# Side-chain swaps in a minibinder for a Cytobacillus methyltransferase

The target is a methyltransferase family protein from Cytobacillus, or possibly one domain of it.

Target sequence: MQRGNDTINGWTIDLLKIEENDVLLEVGISNGSTLNRIVNNTRVGKIWGLDLSNEMIKEAKKKNKKYIEDGFVELHKGNIISLPYTDSVFDKVLSVHTLYFWTDINQGFSEIHRVLKPGGKLFLSITINHKWKKCEGQKALIYYTQTR

Starting minibinder: NNNSGTGPLAGYDKRAIIESFSDVVEAKREEAKDASRDELERMLKFLKNVLRVFQDVESELLADPDADPQDLKDVRKLIKEAKDLIAEVQRKL

Computed backbone of the complex, before any changes:
């Protein structure tokens, strides 16, 4: 099921406050446009991408071919409820307009917490479809893991 | 500390969740006014997931003797708003 524009806007990228050499995960990358925009516009160290759809991964690989070859991007097929990553890998996790696809919201949050470093951040971007708005319909939801 | 909760949101800052979601239900209520059937179906799935998150926050706050009473009051308001909107969306479907 295709979900319109899954690409974050420039304002949302600014909210991520991506630091040089950050390790990011995007869950639900679709065709890889958001991931491509991040790599083009930041000094991110590496970004991993995950999608349930083989077809979306195939498209995302085409779009990000150079960055994959250069080692900045790595893409996998997978499900948020069982992330194929070890504990405490990522500085930031991003998911754009995907929350309604999550089949087990509790397990999804648990897996994200597991793969985030202590103090790492989760960004959930929600597109608010309003017939009077043109480019300002995104809301970013920012969560912090607590330090120990 | 609050990180020692037993729910699926253990390790997440409950105040940040409350603040982040505080206007999402109202925004979806506005969207529902002119939504197509397909949009309402997607919205229902979204709202049920959001309601689950709020309910998990409430459960963890109730189990935490150090919880701020205002956080519990705020999340309970969000639960009511989400349930009301879910019912409204279901009537339109």
């Amino acid at each position: 099921m295709q979900r319109g524009n899954d690409t974050i806007n420039g304002w949302t990228i600014d909210l991520l406050k991506i630091e040089e050499n950050d390790v990011l995960l995007e869950v639900g990358i679709s065709n890889g446009s958001t991931l491509n925009r991040i790599v083009n516009n930041t000094r991110v160290g590496k970004i991993w991408g995950l999608d349930l759809s083989n077809e979306m991964i195939k498209e995302a690989k085409k779009k990000n071919k150079k960055y994959i070859e250069d080692g900045f991007v790595e893409l996998h097929k997978g499900n948020i409820i069982s992330l194929p990553y070890t504990d405490s890998v990522f500085d930031k996790v991003l998911s754009v307009h995907t929350l309604y696809f999550w089949t087990d919201i509790n397990q999804g949050f648990s897996e994200i917490h597991r793969v985030l470093k202590p103090g790492g951040k989760l960004f959930l971007s929600i597109t608010i479809n309003h017939k009077w708005k043109k480019c300002e319909g995104q809301k970013a939801l920012i969560y912090y893991t607590q330090t120990r | 500390n609050n990180n020692s909760g037993t729910g699926p949101l253990a390790g997440y800052d409950k105040r940040a969740i409350i603040e982040s979601f505080s206007d999402v239900v109202e925004a979806k209520r506005e969207e529902a006014k002119d939504a197509s059937r397909d949009e309402l179906e997607r919205m229902l799935k979204f709202l049920k997931n959001v309601l689950r998150v709020f309910q998990d926050v409430e459960s963890e706050l109730l189990a935490d003797p150090d919880a701020d009473p205002q956080d519990l009051k705020d999340v309970r308001k969000l639960i009511k708003e989400a349930k009301d909107l879910i019912a409204e969306v279901q009537r339109k479907l």

Every structure and every effect on binding described here comes from computer prediction, and none has been measured.

Round 1 makes the swap Y12R in the starting design, which is the parent sequence until a variant outperforms it. Y12 sits in a binder loop, resting against the target's F109, H113 and Y143 and hydrogen bonding to the backbone of F109 and H113. Predicted affinity decreases, and the parent sequence stays. The variant has no reliably placed complex, so its contacts are unknown. Arginine can donate hydrogen bonds, but it is probably a poor substitute for a flat ring among aromatic neighbours.

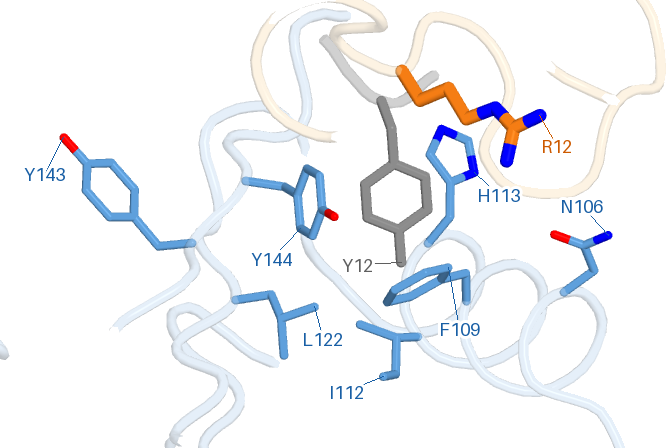
Y12R near target residues including F109, H113 and Y143, with the old side chain in gray, the new one in orange and the target's residues in blue. Only one of the repeated predictions is pictured each time, with dashes for its possible hydrogen bonds; the text counts only contacts that most of the models share.

Round 2 tries L9A in the same loop, where the leucine lies against the target's F109. The modelled interaction gets much weaker, so L9 is kept. The binder's position on the target is again uncertain. A likely reason is that alanine's methyl group is too short to cover the hydrophobic ring that leucine reaches.

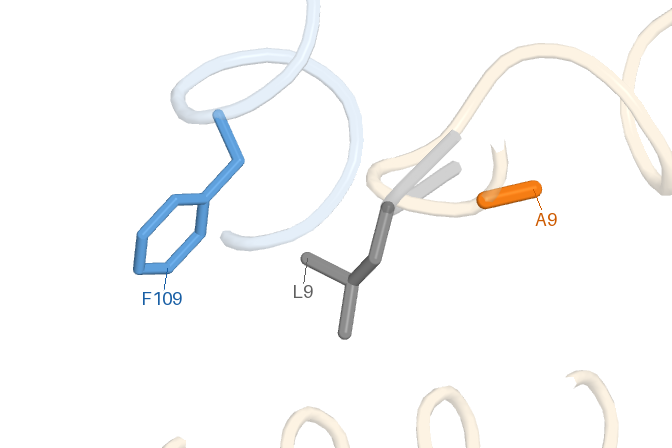
L9A beside the target's F109, with the variant laid onto the parent's pose.

In round 3 the swap is A16P, in the binder's first helix, at an alanine that only grazes the target's I142 and Y143. It is predicted to be very damaging and is dropped. No dependable binding arrangement emerges. Since alanine offers so little contact, the cost is probably structural: proline lacks a backbone NH and may distort a helix that carries other interface residues.

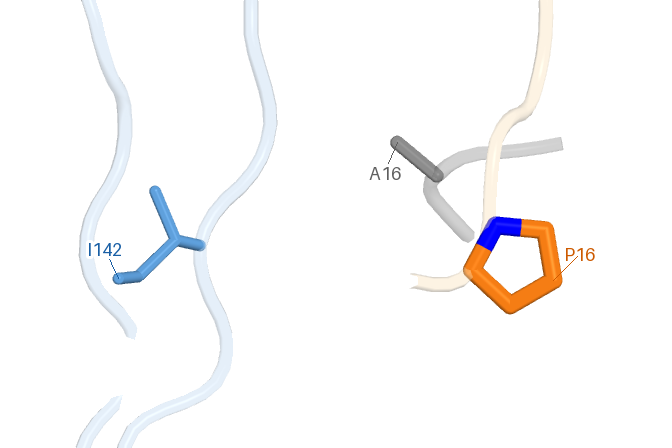
A16P near the target's I142, with the variant superimposed on the parent's pose.

Round 4 brings D23V, further along that helix, where the aspartate contacts the target's K139 and forms a salt bridge with it. Predicted affinity increases greatly, and D23V joins the parent sequence. The valine itself only brushes the target's I128, but much changes around it. Binder A16 now meets target Y143, and binder F21 gains target L99 and I105. Meanwhile, binder E31 lets go of target I128 and N129, and binder F46 leaves target I126. Valine's own contact does not explain the gain, which may come from the binder settling differently once the salt bridge is gone.

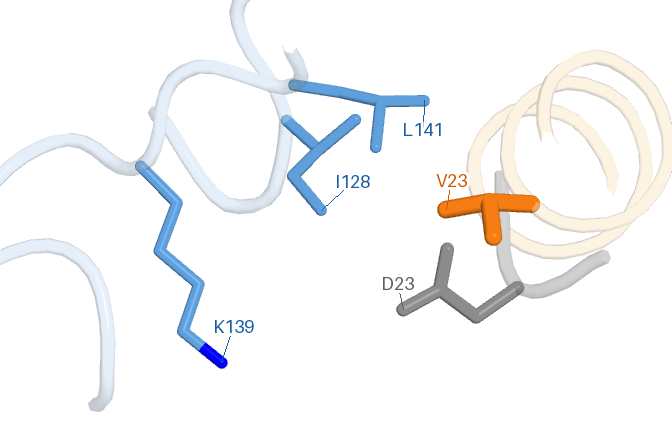
D23V with the target's I128, K139 and L141.

Round 5 tests F21L, at a first-helix ring that now sits against the target's L99, I105 and F109. This variant underperforms in silico, and F21 remains. Leucine makes only glancing contact with target L99 and Y143. It is still hydrophobic, so the patch seems to call for the reach and broad face of the ring as well.

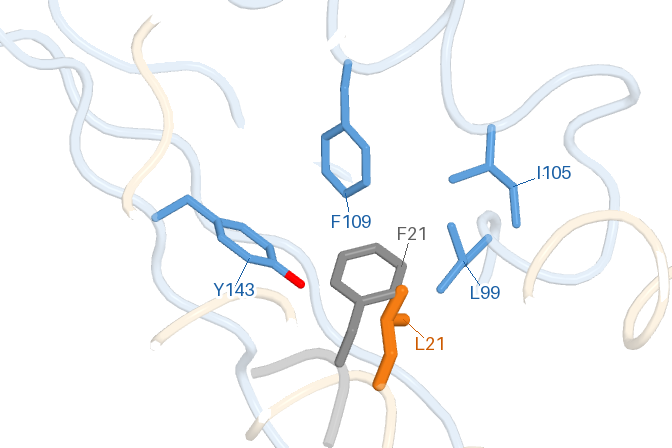
F21L among the target's L99, I105, F109 and Y143.

Round 6 moves to the binder's second helix with V53F, replacing a valine that touches the target's I105. The modelled interaction gets weaker, and the swap is set aside. Phenylalanine reaches target I105, N106 and F109, but binder F46 loses its contact with I105, and binder N49 loses its hydrogen bond to that residue's backbone. The larger side chain appears to make room for itself at its neighbours' expense.

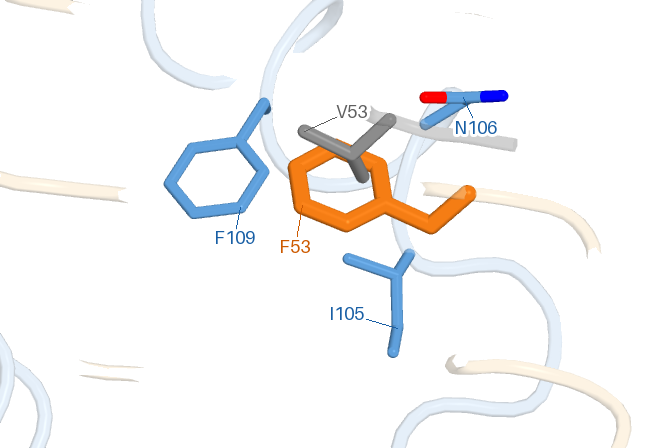
V53F next to the target's I105, N106 and F109.

Round 7 applies L9R to the loop leucine that covers the target's F109. The swap is expected to hurt badly and is not retained. The variant cannot be placed on the target with any certainty. Considered alongside L9A, this suggests that length alone is not enough, and that the position needs a side chain both sizeable and nonpolar.

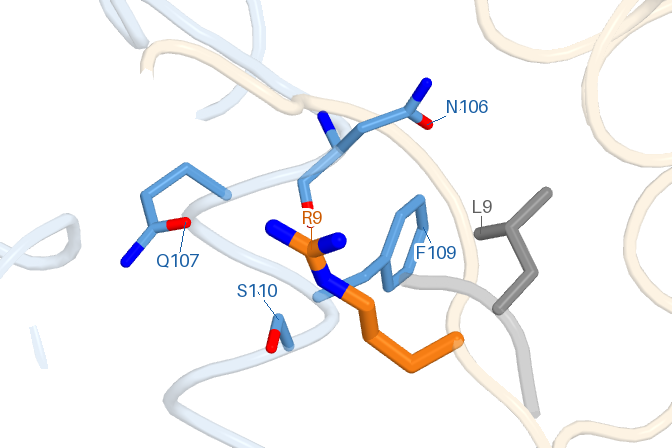
L9R laid onto the parent's pose, near the target's N106, Q107, F109 and S110.

Round 8 makes S20F in the first helix, where the serine touches only the target's L141. The variant outperforms the parent sequence in silico and replaces it, carrying D23V + S20F forward. The ring keeps target L141 and adds L99, L124, I126, K139 and A140. It probably fills a mostly hydrophobic hollow that serine is too small to occupy.

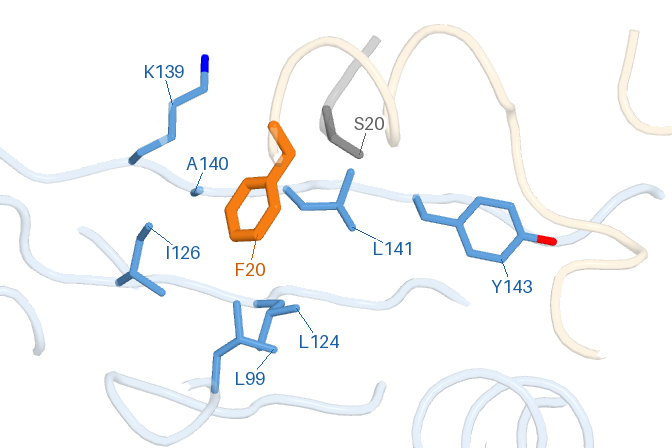
S20F with target residues including L99, L124, I126, K139 and L141.

In round 9, A10L changes a binder loop residue that lightly brushes the target's H113. Predicted affinity is essentially unchanged, so the parent sequence keeps alanine. The backbone of L10 hydrogen bonds to H113, while binder Y12 trades target Y143 for T145 and binder F20 trades target A140 for Y143. These exchanges may cancel out, and the leucine side chain finds no steady partner of its own.

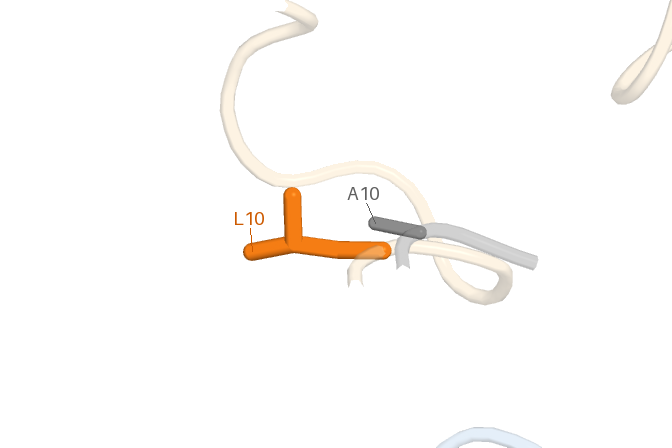
A10L, with no target residue close enough to be drawn.

Round 10 tries F20E, at the ring that lies among the target's L99, L124, I126, K139, A140 and L141. Predicted affinity decreases, and F20 stays. Glutamate retains only L141. Binder V23 also loses a contact it now has with target K139, and the backbone of binder R52 loses a hydrogen bond to target N106. No salt bridge appears despite the nearby lysine. Like serine, glutamate seems unable to supply the nonpolar surface this site favors.

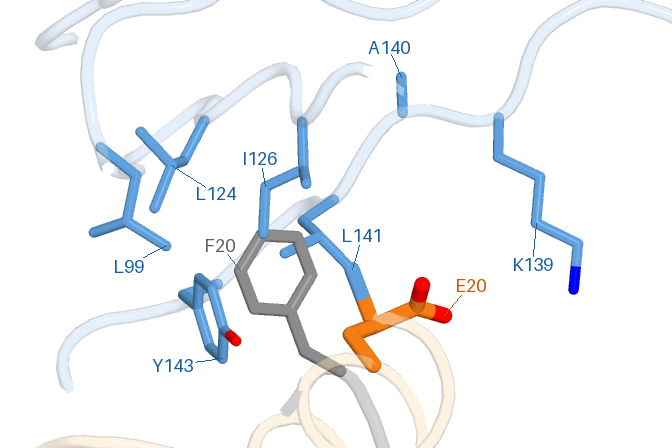
F20E amid target residues including L99, L124, I126, K139 and L141.

Round 11 puts F21N at the neighbouring binder position, whose ring contacts the target's L99, I105 and F109. The modelled interaction gets far weaker, and the swap is discarded. Asparagine only skims L99 and F109. Binder F20, V23 and R52 also lose their links to target A140, K139 and N106, respectively. The comparison with F21L suggests that shrinking this side chain has a cost, and making it polar too has a greater one.

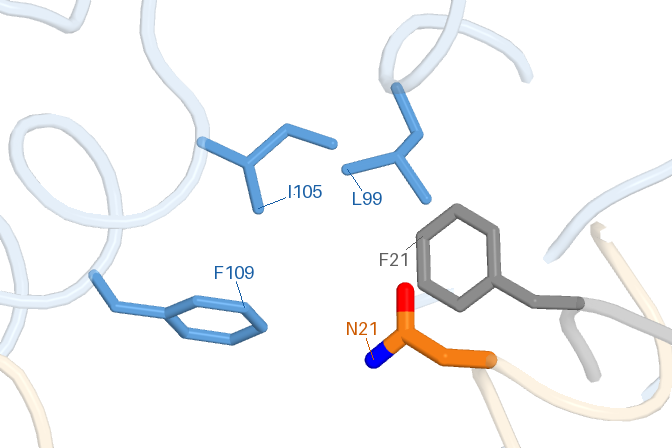
F21N beside the target's L99, I105 and F109.

Round 12 is F46Y, which adds a hydroxyl to a second-helix ring resting on the target's L99, Y100 and I105. It is predicted to be tolerated, with no clear gain, and is not adopted. Tyrosine keeps the same partners, while target Y100 picks up a contact from binder R42 and a hydrogen bond from the backbone of binder M43. The ring that both residues share is probably what matters.

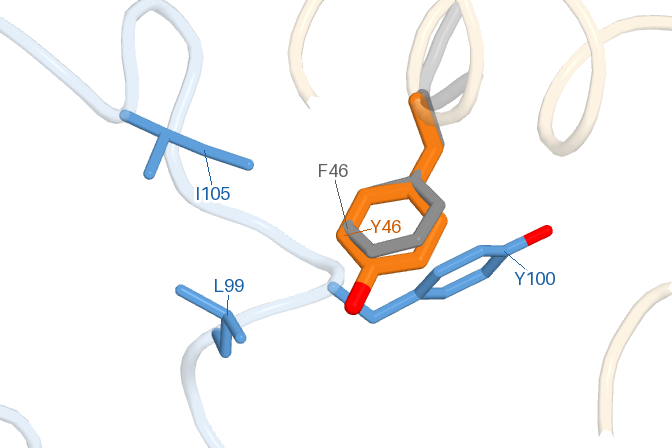
F46Y with the target's L99, Y100 and I105.

Round 13 tests P8L, at a binder loop proline that touches the target's N106. The modelled interaction holds steady, and P8 stays in the parent sequence. Leucine keeps N106 and also reaches target S110. Both are polar, so they may offer little reward for extra hydrophobic surface.

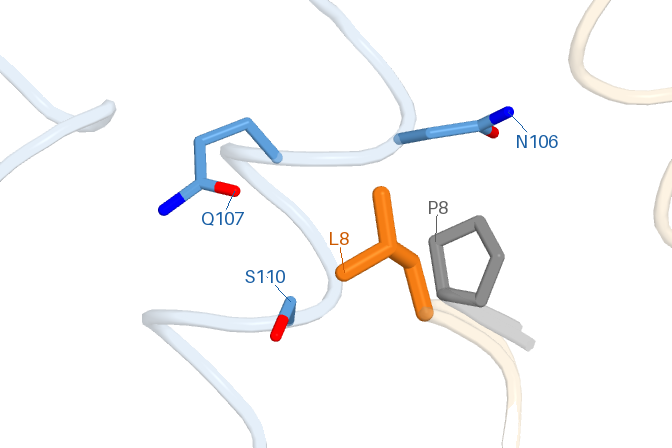
P8L near the target's N106, Q107 and S110.

In round 14, G11Q replaces a loop glycine whose backbone hydrogen bonds to the target's Y143. The variant performs about like the parent sequence in silico and is left behind. Glutamine preserves that bond and adds contact with target H113, while binder R52 loses its backbone hydrogen bond to target N106. A bond made through the main chain can survive a change of side chain, which may explain the tolerance.

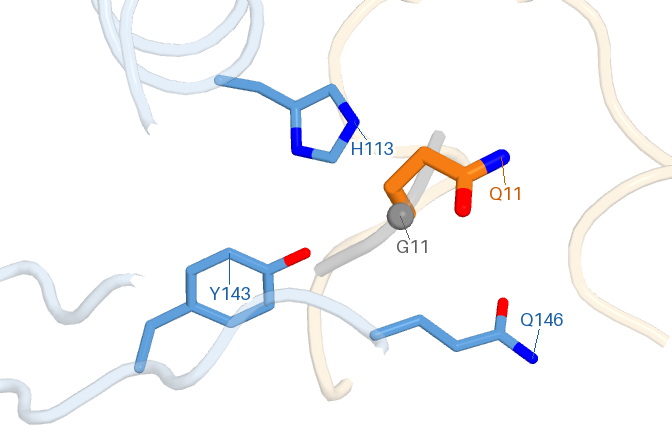
G11Q alongside the target's H113, Y143 and Q146.

Round 15 makes N2S near the binder's N terminus, where the asparagine has no lasting contact with the target. The swap is expected neither to help nor to hurt, and it is not carried forward. Serine finds no regular partner either, as fits a position outside the interface.

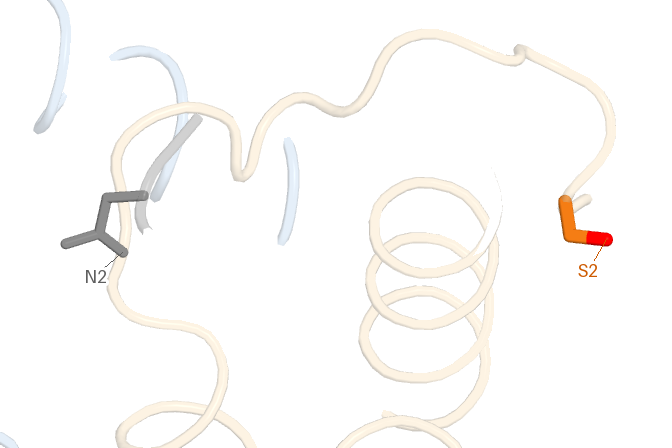
N2S with the old binder laid onto the new pose and no target residue near enough to draw.

Round 16 tries N49S in the second helix. The asparagine touches the target's I105 and hydrogen bonds to the backbone of target T103 and I105. Predicted affinity stays about the same, and N49 is kept. Serine gives up T103 but maintains both the contact and the bond with I105, suggesting that a short polar side chain can do the useful part of the job.

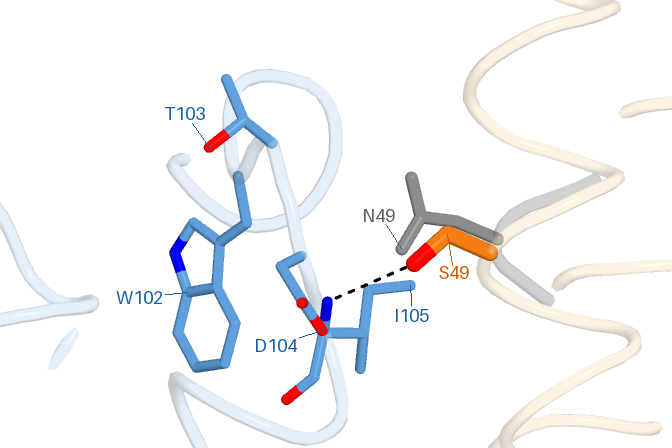
N49S next to the target's W102, T103, D104 and I105.

Round 17 places V53R at the second-helix valine that leans on the target's I105. The variant underperforms by a wide margin in silico, so V53 remains. Arginine touches target I105, N106 and F109 and hydrogen bonds to N106, but binder P8 and L9 lose their hold on N106 and F109, respectively. Elsewhere, binder Y12 gains target T145, binder V23 gains target L141, and binder F20 exchanges target A140 for Y143. As with V53F, a large residue seems to displace useful neighbours, and putting a charge beside a hydrophobic patch may add to the cost.

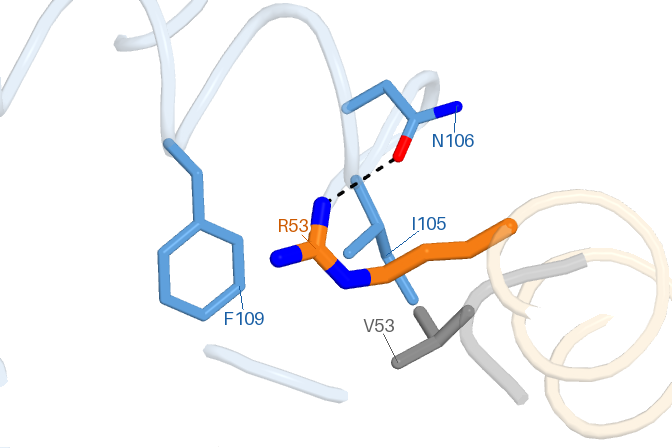
V53R among the target's I105, N106 and F109.

Round 18 is D34E, at a first-helix aspartate that forms a salt bridge with the target's K131. The modelled interaction is about as strong as before, and D34 stays. Glutamate makes only slight contact with K131, so the salt bridge probably contributes little.

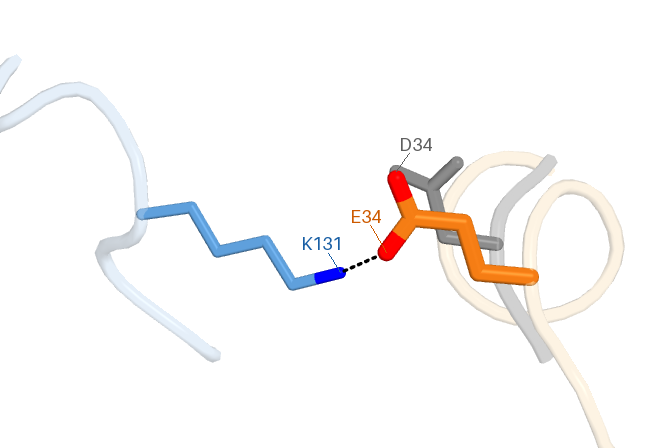
D34E beside the target's K131.

The best design overall is D23V + S20F, which has a confidently modelled interface and far outperforms the starting design in silico.

Final sequence: NNNSGTGPLAGYDKRAIIEFFSVVVEAKREEAKDASRDELERMLKFLKNVLRVFQDVESELLADPDADPQDLKDVRKLIKEAKDLIAEVQRKL

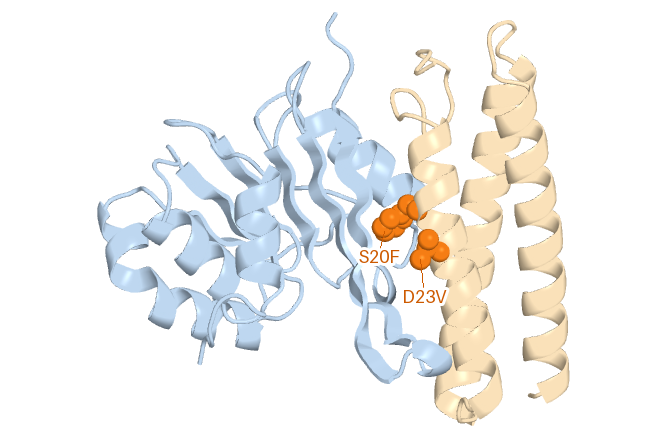
The whole final complex, with the target in pale blue, the binder in pale orange and the side chains that differ from the start as orange spheres.

Against this target, the predictions favor well-fitted hydrophobic side chains. In the binder's helices, that means phenylalanine at position 20 for the target's hollow around L124, I126 and L141, and phenylalanine at 21 for its L99, I105 and F109 patch. Either phenylalanine or tyrosine serves at 46. Valine is strongly preferred to aspartate at 23, perhaps for the way it lets the binder sit. In the binder's loop, L9 and Y12 are worth preserving against the target's F109.

The predictions are more relaxed about binder positions 2, 8, 10, 11 and 34, and position 49 can reach the target's backbone with either asparagine or serine. They disfavor proline at 16, arginine at 12, small or polar replacements at 9, 20 and 21, and even leucine at 21. At 53 they favor compact valine over phenylalanine or arginine, which touch more of the target but appear to push other binder residues off it.